Interviewer: The target is the phosphatase domain of the putative tyrosine-protein phosphatase C15H7.3 from Caenorhabditis elegans: TNVGGTFKQTDNFKTPMDSCPSFKNNMHKIRAPDCPIPEEKLVKLTNGPESFICAAKITVPDFNRTMILTQVPDLSSAPDIADFWRMIHQESIASVVIAVMPLEVTLQQILPLLSGTYSTYGKMFVNNKKVESAVGMTEYCLEIFPDGCSNSLLTTVYHLHNWRQKRGLEVVTDLVATMEKVMKVNDNTVLMSMNGTGRAGTMLTLFTAMLQVQKGKEVNAKETLASLRAERCGIVDNIDQFGTVHRSMACW

The starting minibinder is: QTRPEAVLTNIAIIFIQVLLAVALKKGIEKYTIDDWEDAYEEAYEVSSIEEAQELMKRTAKDLIDAGADPKQVNKTYEKFLKEIEEFRKKVEQ

Here is the predicted structure of the unmutated complex.
């Protein structure tokens, strides 16, 4: 409704567009234009041709590994899909969590979904080694080989496939279990949703709150979100998604 | 806790996603967005191996009828039937 404004507008730190020149110059590639990425937070692809990727490095308190928020790449663009895998390899990402409904994203276009199959994305060869199923989550164990390299990177993709865009999640058991797995791995992580801000921002907020508890700190989810919004403005689309953080912490 | 029906749901979901990719590449429009949504909703409701097999069989047939390459679709279908049979063996041990 229009009453009292939107959750995003009323609780959001606004990042000046002047501090976001690469974001500003690549609006055609961006799904959430109201959540600009400051230049100093933007992932820069350096292992090949210069290219923009809508991905932000976030400093998570008490997490000394890389945390990236990103959108689903343009699935009609082979170069954009290749850039996603360039980022995964460049940043040595061990865990990718993708919160999208099956109809939202044709996941077969981004990764090989069947064990024992592979796909090539630009110069990145991606092999599916194993698929494991849970209730609302499918886990893909992938091996990534850059062209001309003998060394590979192992990356696990966790697909949360029953979480609607712009909505919170009522049954949070798979989300909590997934965040626990990511926390246990304790390595470089990408959180992805369609726009890279709503569901992905909710997962980031939850992950951060879980780390605070693990470190014996008092947790105030509102303060946690506010702190993270200083890093990437506008994350968490609405009160329903924010409620998911509370429900998840209670479940955990 | 992973329930047997959750494993069947996930197998069906992956199958449908592979077929959706085939349909998009071929430009198939006769199997609509509502048809894909119905298939996914049914996948979340499967409660037996037989229900999963029937959903996959029907989706494959409907996609072939809509213009997809029968060789490609049937090859995919046979791979997933093998996945279902391996699951059956584990459950029946």
């Amino acid at each position: 409704t229009n009453v009292g404004g939107t959750f995003k507008q009323t609780d959001n730190f606004k990042t000046p567009m002047d501090s976001c020149p690469s974001f500003k110059n690549n609006m055609h590639k961006i799904r959430a234009p109201d959540c600009p990425i400051p230049e100093e937070k933007l992932v820069k692809l350096t292992n090949g041709p210069e290219s923009f990727i809508c991905a932000a490095k976030i400093t998570v308190p008490d997490f000394n590994r890389t945390m990236i928020l990103t959108q689903v790449p343009d699935l009609s663009s082979a170069p954009d899909i290749a850039d996603f895998w360039r980022m995964i390899h460049q940043e040595s990402i061990a865990s990718v969590v993708i919160a999208v409904m099956p109809l939202e994203v044709t996941l077969q276009q981004i990764l090989p979904l069947l064990s024992g199959t592979y796909s090539t994305y630009g110069k990145m060869f991606v092999n599916n080694k194993k698929v494991e199923s849970a209730v609302g989550m499918t886990e893909y164990c992938l091996e990534i080989f850059p062209d001309g390299c003998s060394n590979s990177l192992l990356t696990t993709v966790y697909h949360l496939h029953n979480w609607r865009q712009k909505r919170g999640l009522e049954v949070v058991t798979d989300l909590v279990a997934t965040m626990e797995k990511v926390m246990k791995v304790n390595d470089n992580t990408v959180l992805m949703s369609m726009n890279g801000t709503g569901r992905a921002g909710t997962m980031l907020t939850l992950f951060t709150a879980m780390l605070q508890v693990q470190k014996g700190k008092e947790v105030n989810a509102k303060e946690t979100l506010a702190s993270l919004r200083a890093e990437r403005c506008g994350i968490v689309d609405n009160i329903d998604q924010f409620g998911t953080v509370h429900r998840s912490m209670a479940c955990w | 806790q992973t329930r047997p029906e959750a494993v069947l749901t996930n197998i069906a979901i992956i199958f449908i996603q592979v077929l959706l990719a085939v349909a998009l590449k071929k430009g198939i429009e006769k199997y609509t967005i509502d048809d894909w949504e119905d298939a996914y909703e049914e996948a979340y409701e499967v409660s037996s191996i037989e229900e999963a097999q029937e959903l996959m069989k029907r989706t494959a047939k409907d996609l072939i009828d809509a213009g997809a390459d029968p060789k490609q679709v049937n090859k995919t279908y046979e791979k997933f039937l093998k996945e279902i049979e391996e699951f059956r063996k584990k459950v029946e041990q």

Designer: Every structure and binding effect discussed here is a computational prediction, with no measurement behind it.

Interviewer: What does Ala21Gln do, in the binder's first helix?

Designer: Predicted binding is weaker. Ala21 rests against the target's Gln108, whereas the glutamine variant cannot be placed reliably on the target, so no contacts are available to explain the loss.

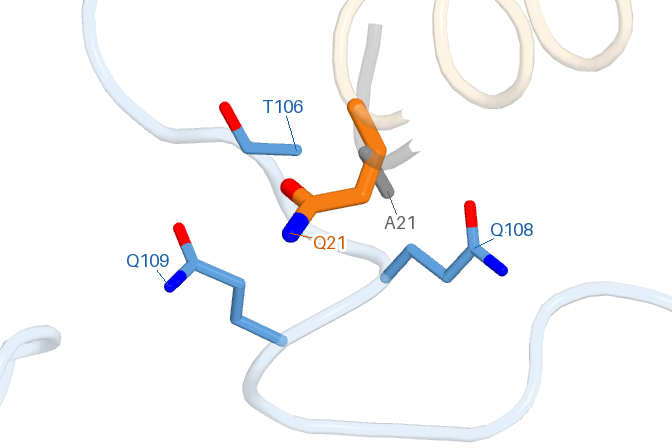
Ala21Gln beside the target's Thr106, Gln108 and Gln109, with the old side chain gray, the new one orange and target residues blue. The close-ups each come from a single predicted structure, whose polar contacts are dashed; the text follows the consensus of the predictions, so the two can differ.

Interviewer: And Glu37Asp, in the second helix?

Designer: Computed binding goes down. Glu37 lies against the target's Leu103, and with aspartate the binding arrangement becomes uncertain. Aspartate keeps the charge but is a carbon shorter, so reach may matter.

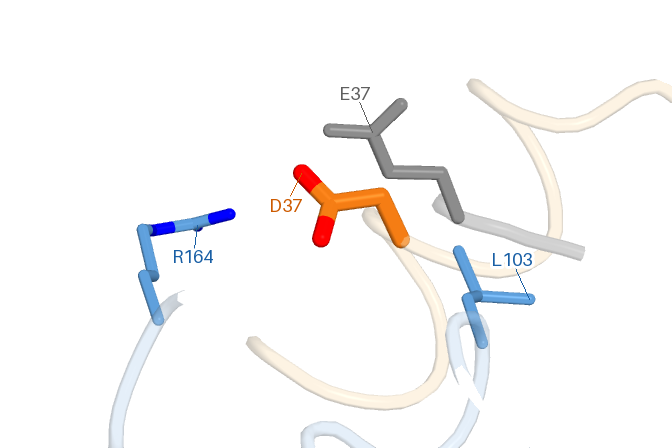
Glu37Asp with the target's Leu103 and Arg164.

Interviewer: What about Gln1Leu, at the binder's tip?

Designer: Predicted affinity holds about level. Gln1 only grazes the target's Val135, and leucine finds no lasting partner. The starting design remains the template, the best so far, on which each variant is built.

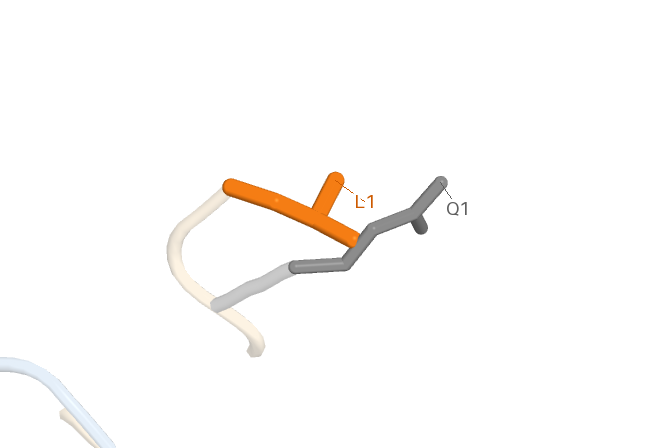
Gln1Leu, with no target residue close enough to draw.

Interviewer: How does Glu37Leu fare?

Designer: Predicted affinity falls. Leucine might seem a natural partner for the target's Leu103, but this variant has no dependable placement either. Since neither charge nor hydrophobicity alone suffices, glutamate's combination of length and a polar tip may be what suits the site.

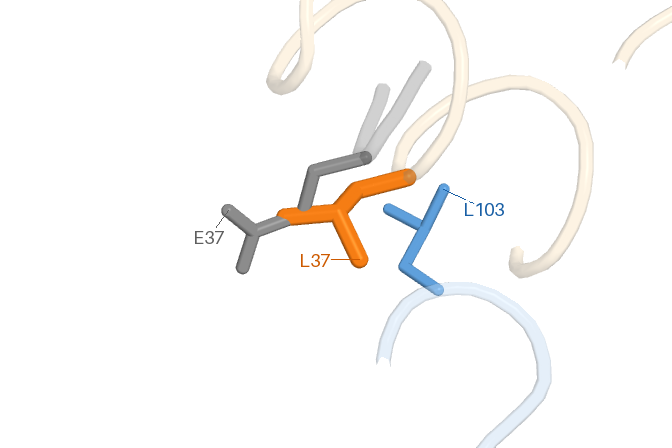
Glu37Leu beside the target's Leu103.

Interviewer: And Ala21His?

Designer: Computed binding stays about the same, so the template stands. Histidine keeps alanine's contact with the target's Gln108 and reaches Gln109, while the binder's Thr2 gains a hydrogen bond to the backbone of target Ser133. Added contacts need not bring a benefit. The ring does fit, though, so size alone cannot explain glutamine's result.

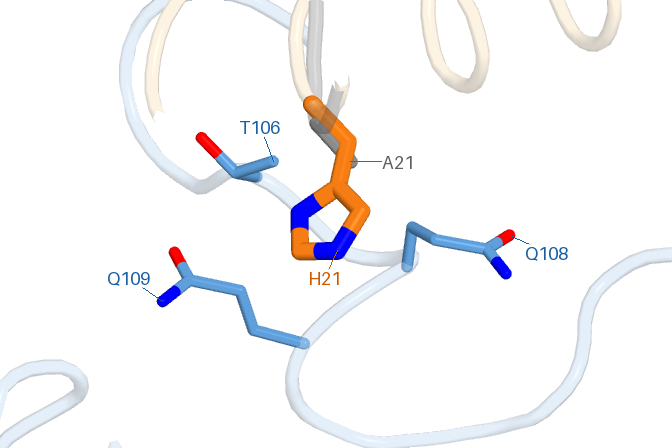
Ala21His with the target's Thr106, Gln108 and Gln109.

Interviewer: What happens with Val18Ile, in the first helix?

Designer: Predicted binding is much stronger, and this becomes the template. Valine hardly reaches the target's Gln108 and Leu113, while isoleucine nestles against both. Its extra carbon probably fills a gap and buries more nonpolar surface. Elsewhere, binder Ile13 meets target Pro102, and the Thr2 hydrogen bond appears again.

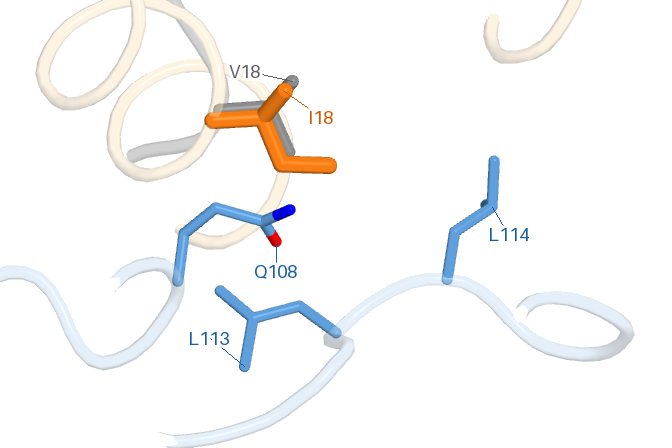
Val18Ile among the target's Gln108, Leu113 and Leu114.

Interviewer: What does Tyr44Arg do, in the second helix?

Designer: Computed binding goes down sharply. Tyr44 lies against the target's His161 and Asn162 and hydrogen-bonds to His161, including its backbone. With arginine, no trustworthy complex emerges. A flexible, charged chain presumably cannot replace a rigid ring that holds a hydroxyl in position.

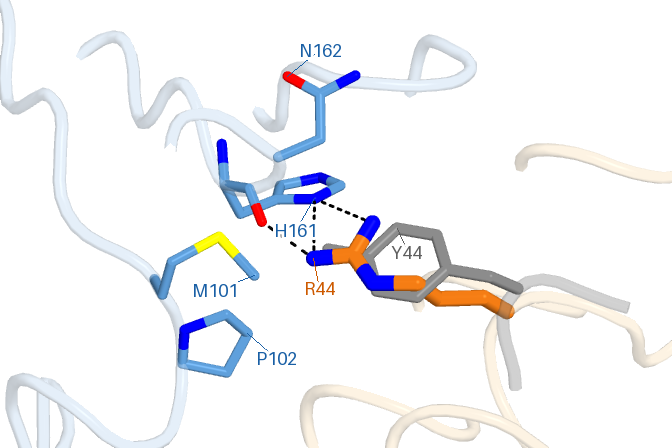
Tyr44Arg with the target's Met101, Pro102, His161 and Asn162.

Interviewer: And Leu24Gln, back in the first helix?

Designer: Predicted affinity falls steeply. Leucine only brushes the target's Thr106 and Gln109, whereas glutamine sits against Thr106 and hydrogen-bonds to it. Binder Gln17 trades its backbone's bond with Thr106 for bonds to the target backbone at Pro102 and Val105, and binder Ile18 slips from target Leu113 to Leu114. That rearrangement, or the cost of stripping water from an amide, may outweigh the new bonds.

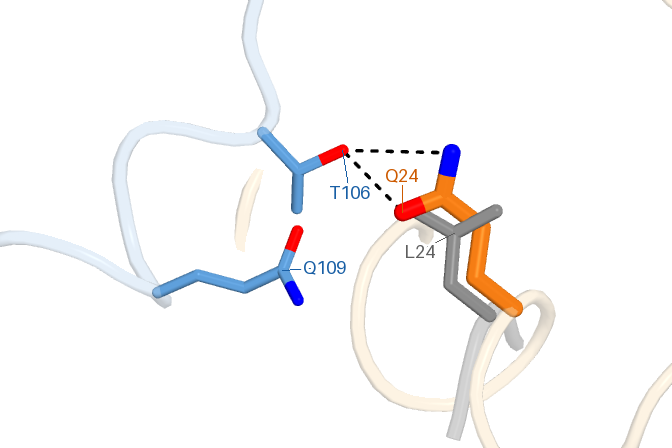
Leu24Gln beside the target's Thr106 and Gln109.

Interviewer: How about Leu20His, a helical turn earlier?

Designer: Predicted affinity rises, and the change joins the template. Both side chains lie against the target's Thr106. Binder Ile33 now meets target Leu103, while the backbone of binder Gln17 loses its bond to Thr106. A flat, partly polar ring may suit threonine better, though the contacts don't settle the reason.

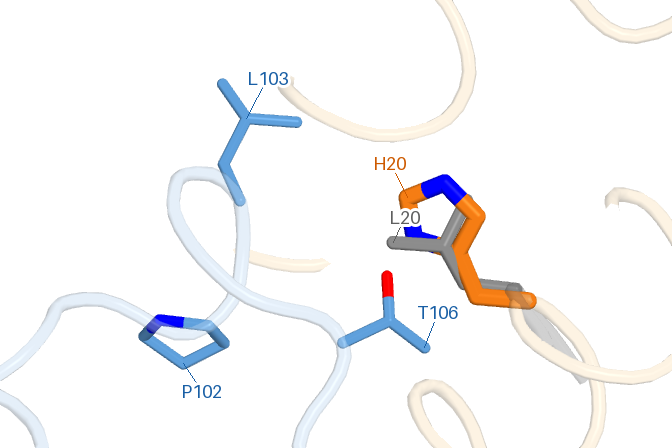
Leu20His with the target's Pro102, Leu103 and Thr106.

Interviewer: What comes of Tyr44Trp?

Designer: Predicted binding is weaker. Tryptophan keeps a hydrogen bond to the target's His161 and contact with Asn162, and reaches Met101 and Pro102. However, tyrosine's bond to the His161 backbone disappears. Binder Ile13 also leaves Pro102, although binder Gln17 regains its bond to Thr106. Together with arginine, this suggests that tyrosine's particular shape and hydroxyl matter.

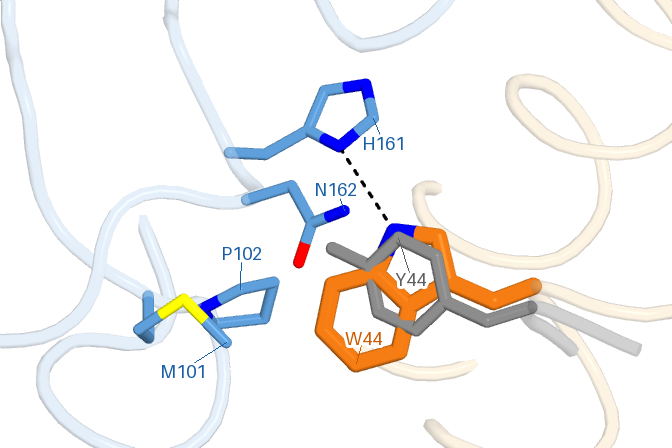
Tyr44Trp among the target's Met101, Pro102, His161 and Asn162.

Interviewer: And Ile33Arg, in the second helix?

Designer: Computed binding hardly moves, and the template keeps isoleucine. Both residues touch the target's Leu103. Arginine's carbon stem can probably supply that contact while its charge stays in water.

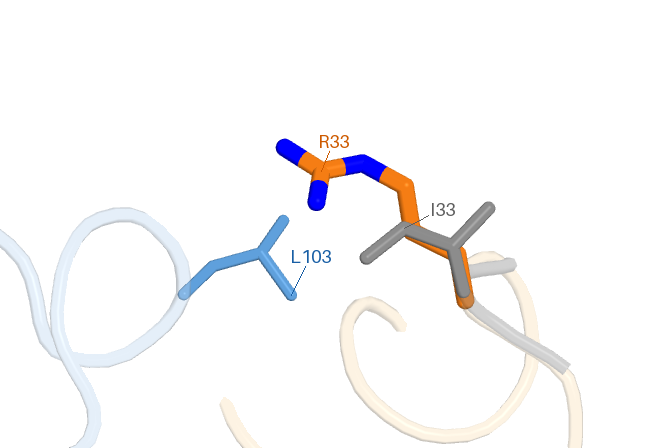
Ile33Arg beside the target's Leu103.

Interviewer: What about Ile13Leu + Ile33Glu + Lys75Glu + Lys79Gln?

Designer: Predicted affinity is essentially unchanged, so none is kept. Binder position 13 switches from the target's Pro102 to His161, and Glu33 only skims target Leu103. In the binder's fourth helix, position 75 has no stable contact either way, and Gln79 touches target Leu114 as lysine does. These sites look tolerant, although opposing effects could cancel.

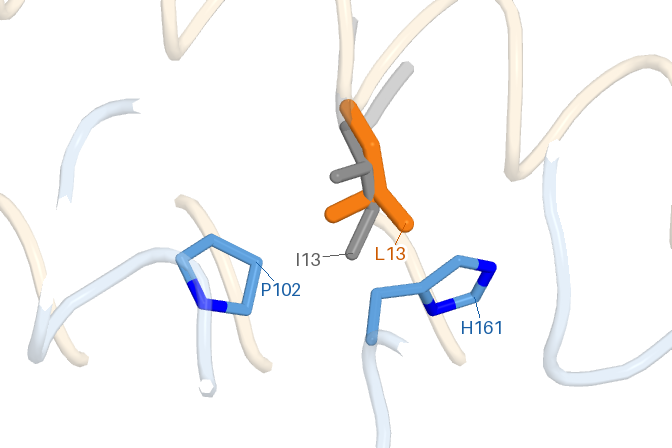
Ile13Leu with the target's Pro102 and His161.

Interviewer: And Glu41Asp, in the second helix?

Designer: Predicted binding is about as strong as before, and the template stays. Neither residue makes sustained contact with the target, which probably explains why the shortening that is costly at position 37 is harmless here.

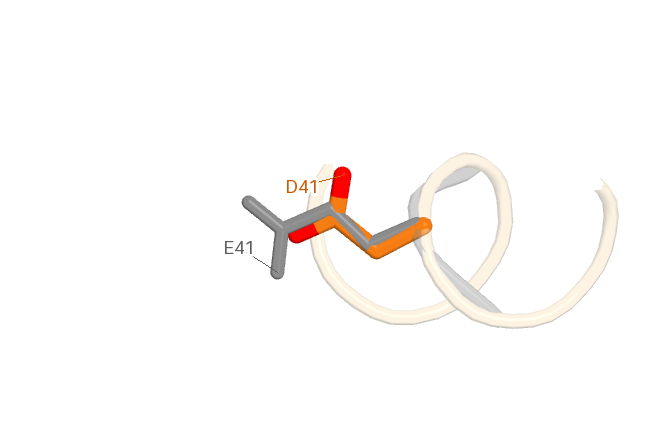
Glu41Asp, with no target residue near enough to draw.

Interviewer: What does Ile14Pro do, in the first helix?

Designer: Computed binding goes down by a large margin. Isoleucine presses against the target's Leu113, while proline only grazes Leu113 and Tyr140. Proline also lacks the backbone hydrogen that a helix needs, so it probably distorts the helix as well as removing hydrophobic contact.

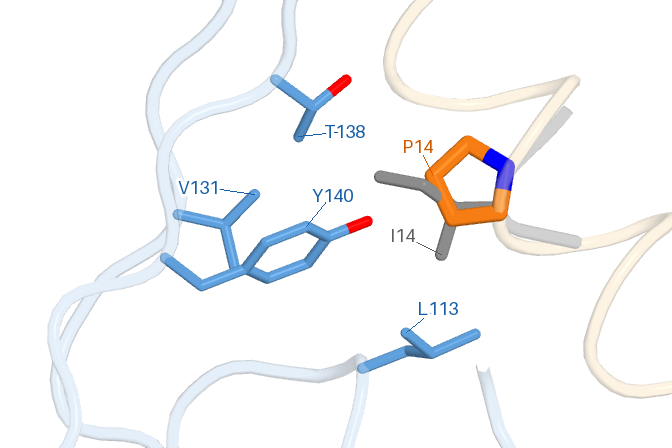
Ile14Pro with the target's Leu113, Val131, Thr138 and Tyr140.

Interviewer: How does Ile18Thr fare?

Designer: Predicted affinity falls. Threonine loses isoleucine's contact with the target's Leu113 and scarcely reaches Gln108. Further along, binder Ala6 shifts from target Val135 to Ala134, and binder Asn10 gains contact with target Thr138 but loses its bonds to the backbone of Ala134 and Met137. As with valine, a shorter side chain seems to underfill this site.

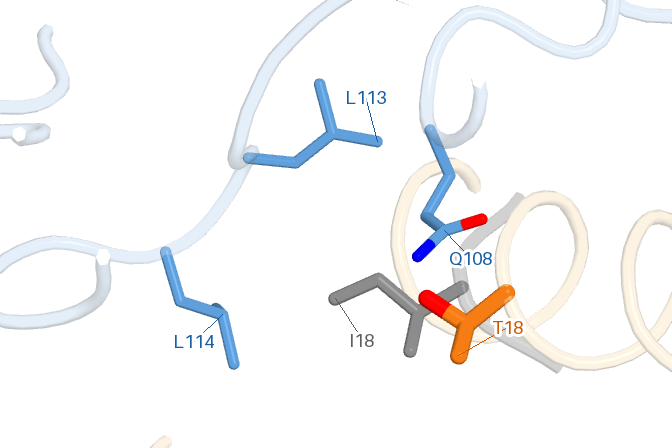
Ile18Thr among the target's Gln108, Leu113 and Leu114.

Interviewer: And Ile16Leu + Val22Gln + Leu24Ile + Glu83Ile?

Designer: Computed binding goes up, and all four enter the template. Binder positions 16 and 22 have no persistent target contact before or after. Ile24 sits against the target's Thr106, as leucine does, and Ile83, in the fourth helix, lightly touches target Leu114, where glutamate has no steady partner. Leu114 also gains binder Ile18 and loses binder Lys79. More hydrophobic cover there may help, but no single change can take the credit.

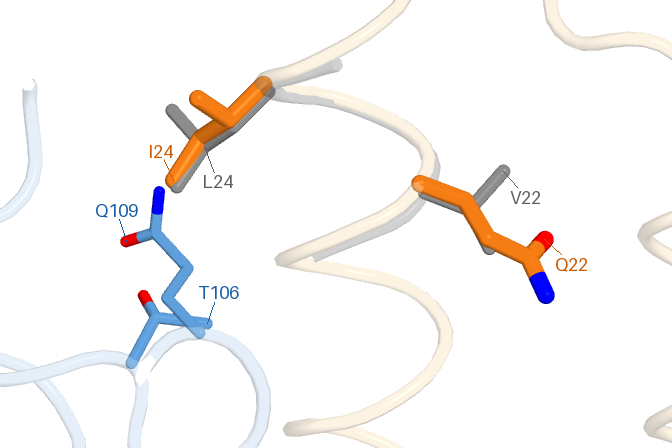
Leu24Ile and Val22Gln with the target's Thr106 and Gln109.

Interviewer: Which design is best overall?

Designer: That last variant, whose predicted binding is much stronger than the starting design's, with a confidently modelled interface. It carries Ile16Leu + Val18Ile + Leu20His + Val22Gln + Leu24Ile + Glu83Ile.

Its sequence is: QTRPEAVLTNIAIIFLQILHAQAIKKGIEKYTIDDWEDAYEEAYEVSSIEEAQELMKRTAKDLIDAGADPKQVNKTYEKFLKIIEEFRKKVEQ

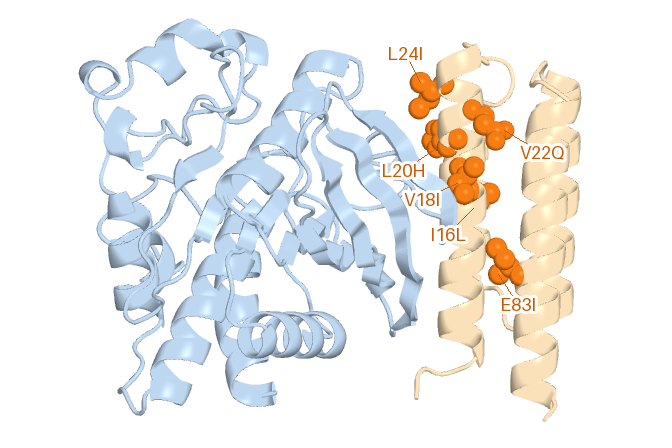
The final complex, with the target pale blue, the binder pale orange and side chains that differ from the start as orange spheres.

Interviewer: So what does this target want from a binder?

Designer: The predictions favor an intact first helix presenting hydrophobic side chains to the target's Leu113 and Leu114, with isoleucine at binder positions 14 and 18. Beside target Thr106, they favor histidine at 20 and a nonpolar residue at 24. Binder Asn10 hydrogen-bonds to the target around Ser133, Thr138 and His161, and binder Gln17 to the backbone of Pro102 and Leu107, though neither is varied here. In the second helix, the predictions favor tyrosine at 44 for target His161, and glutamate at 37, which joins binder Tyr40 against target Leu103.

Binder positions 1, 33 and 41 appear forgiving. The changes to avoid are proline at 14, shorter side chains at 18, glutamine at 21 or 24, aspartate or leucine at 37, and arginine or tryptophan at 44. In these models, a snug fit seems to count for more than simply adding contacts.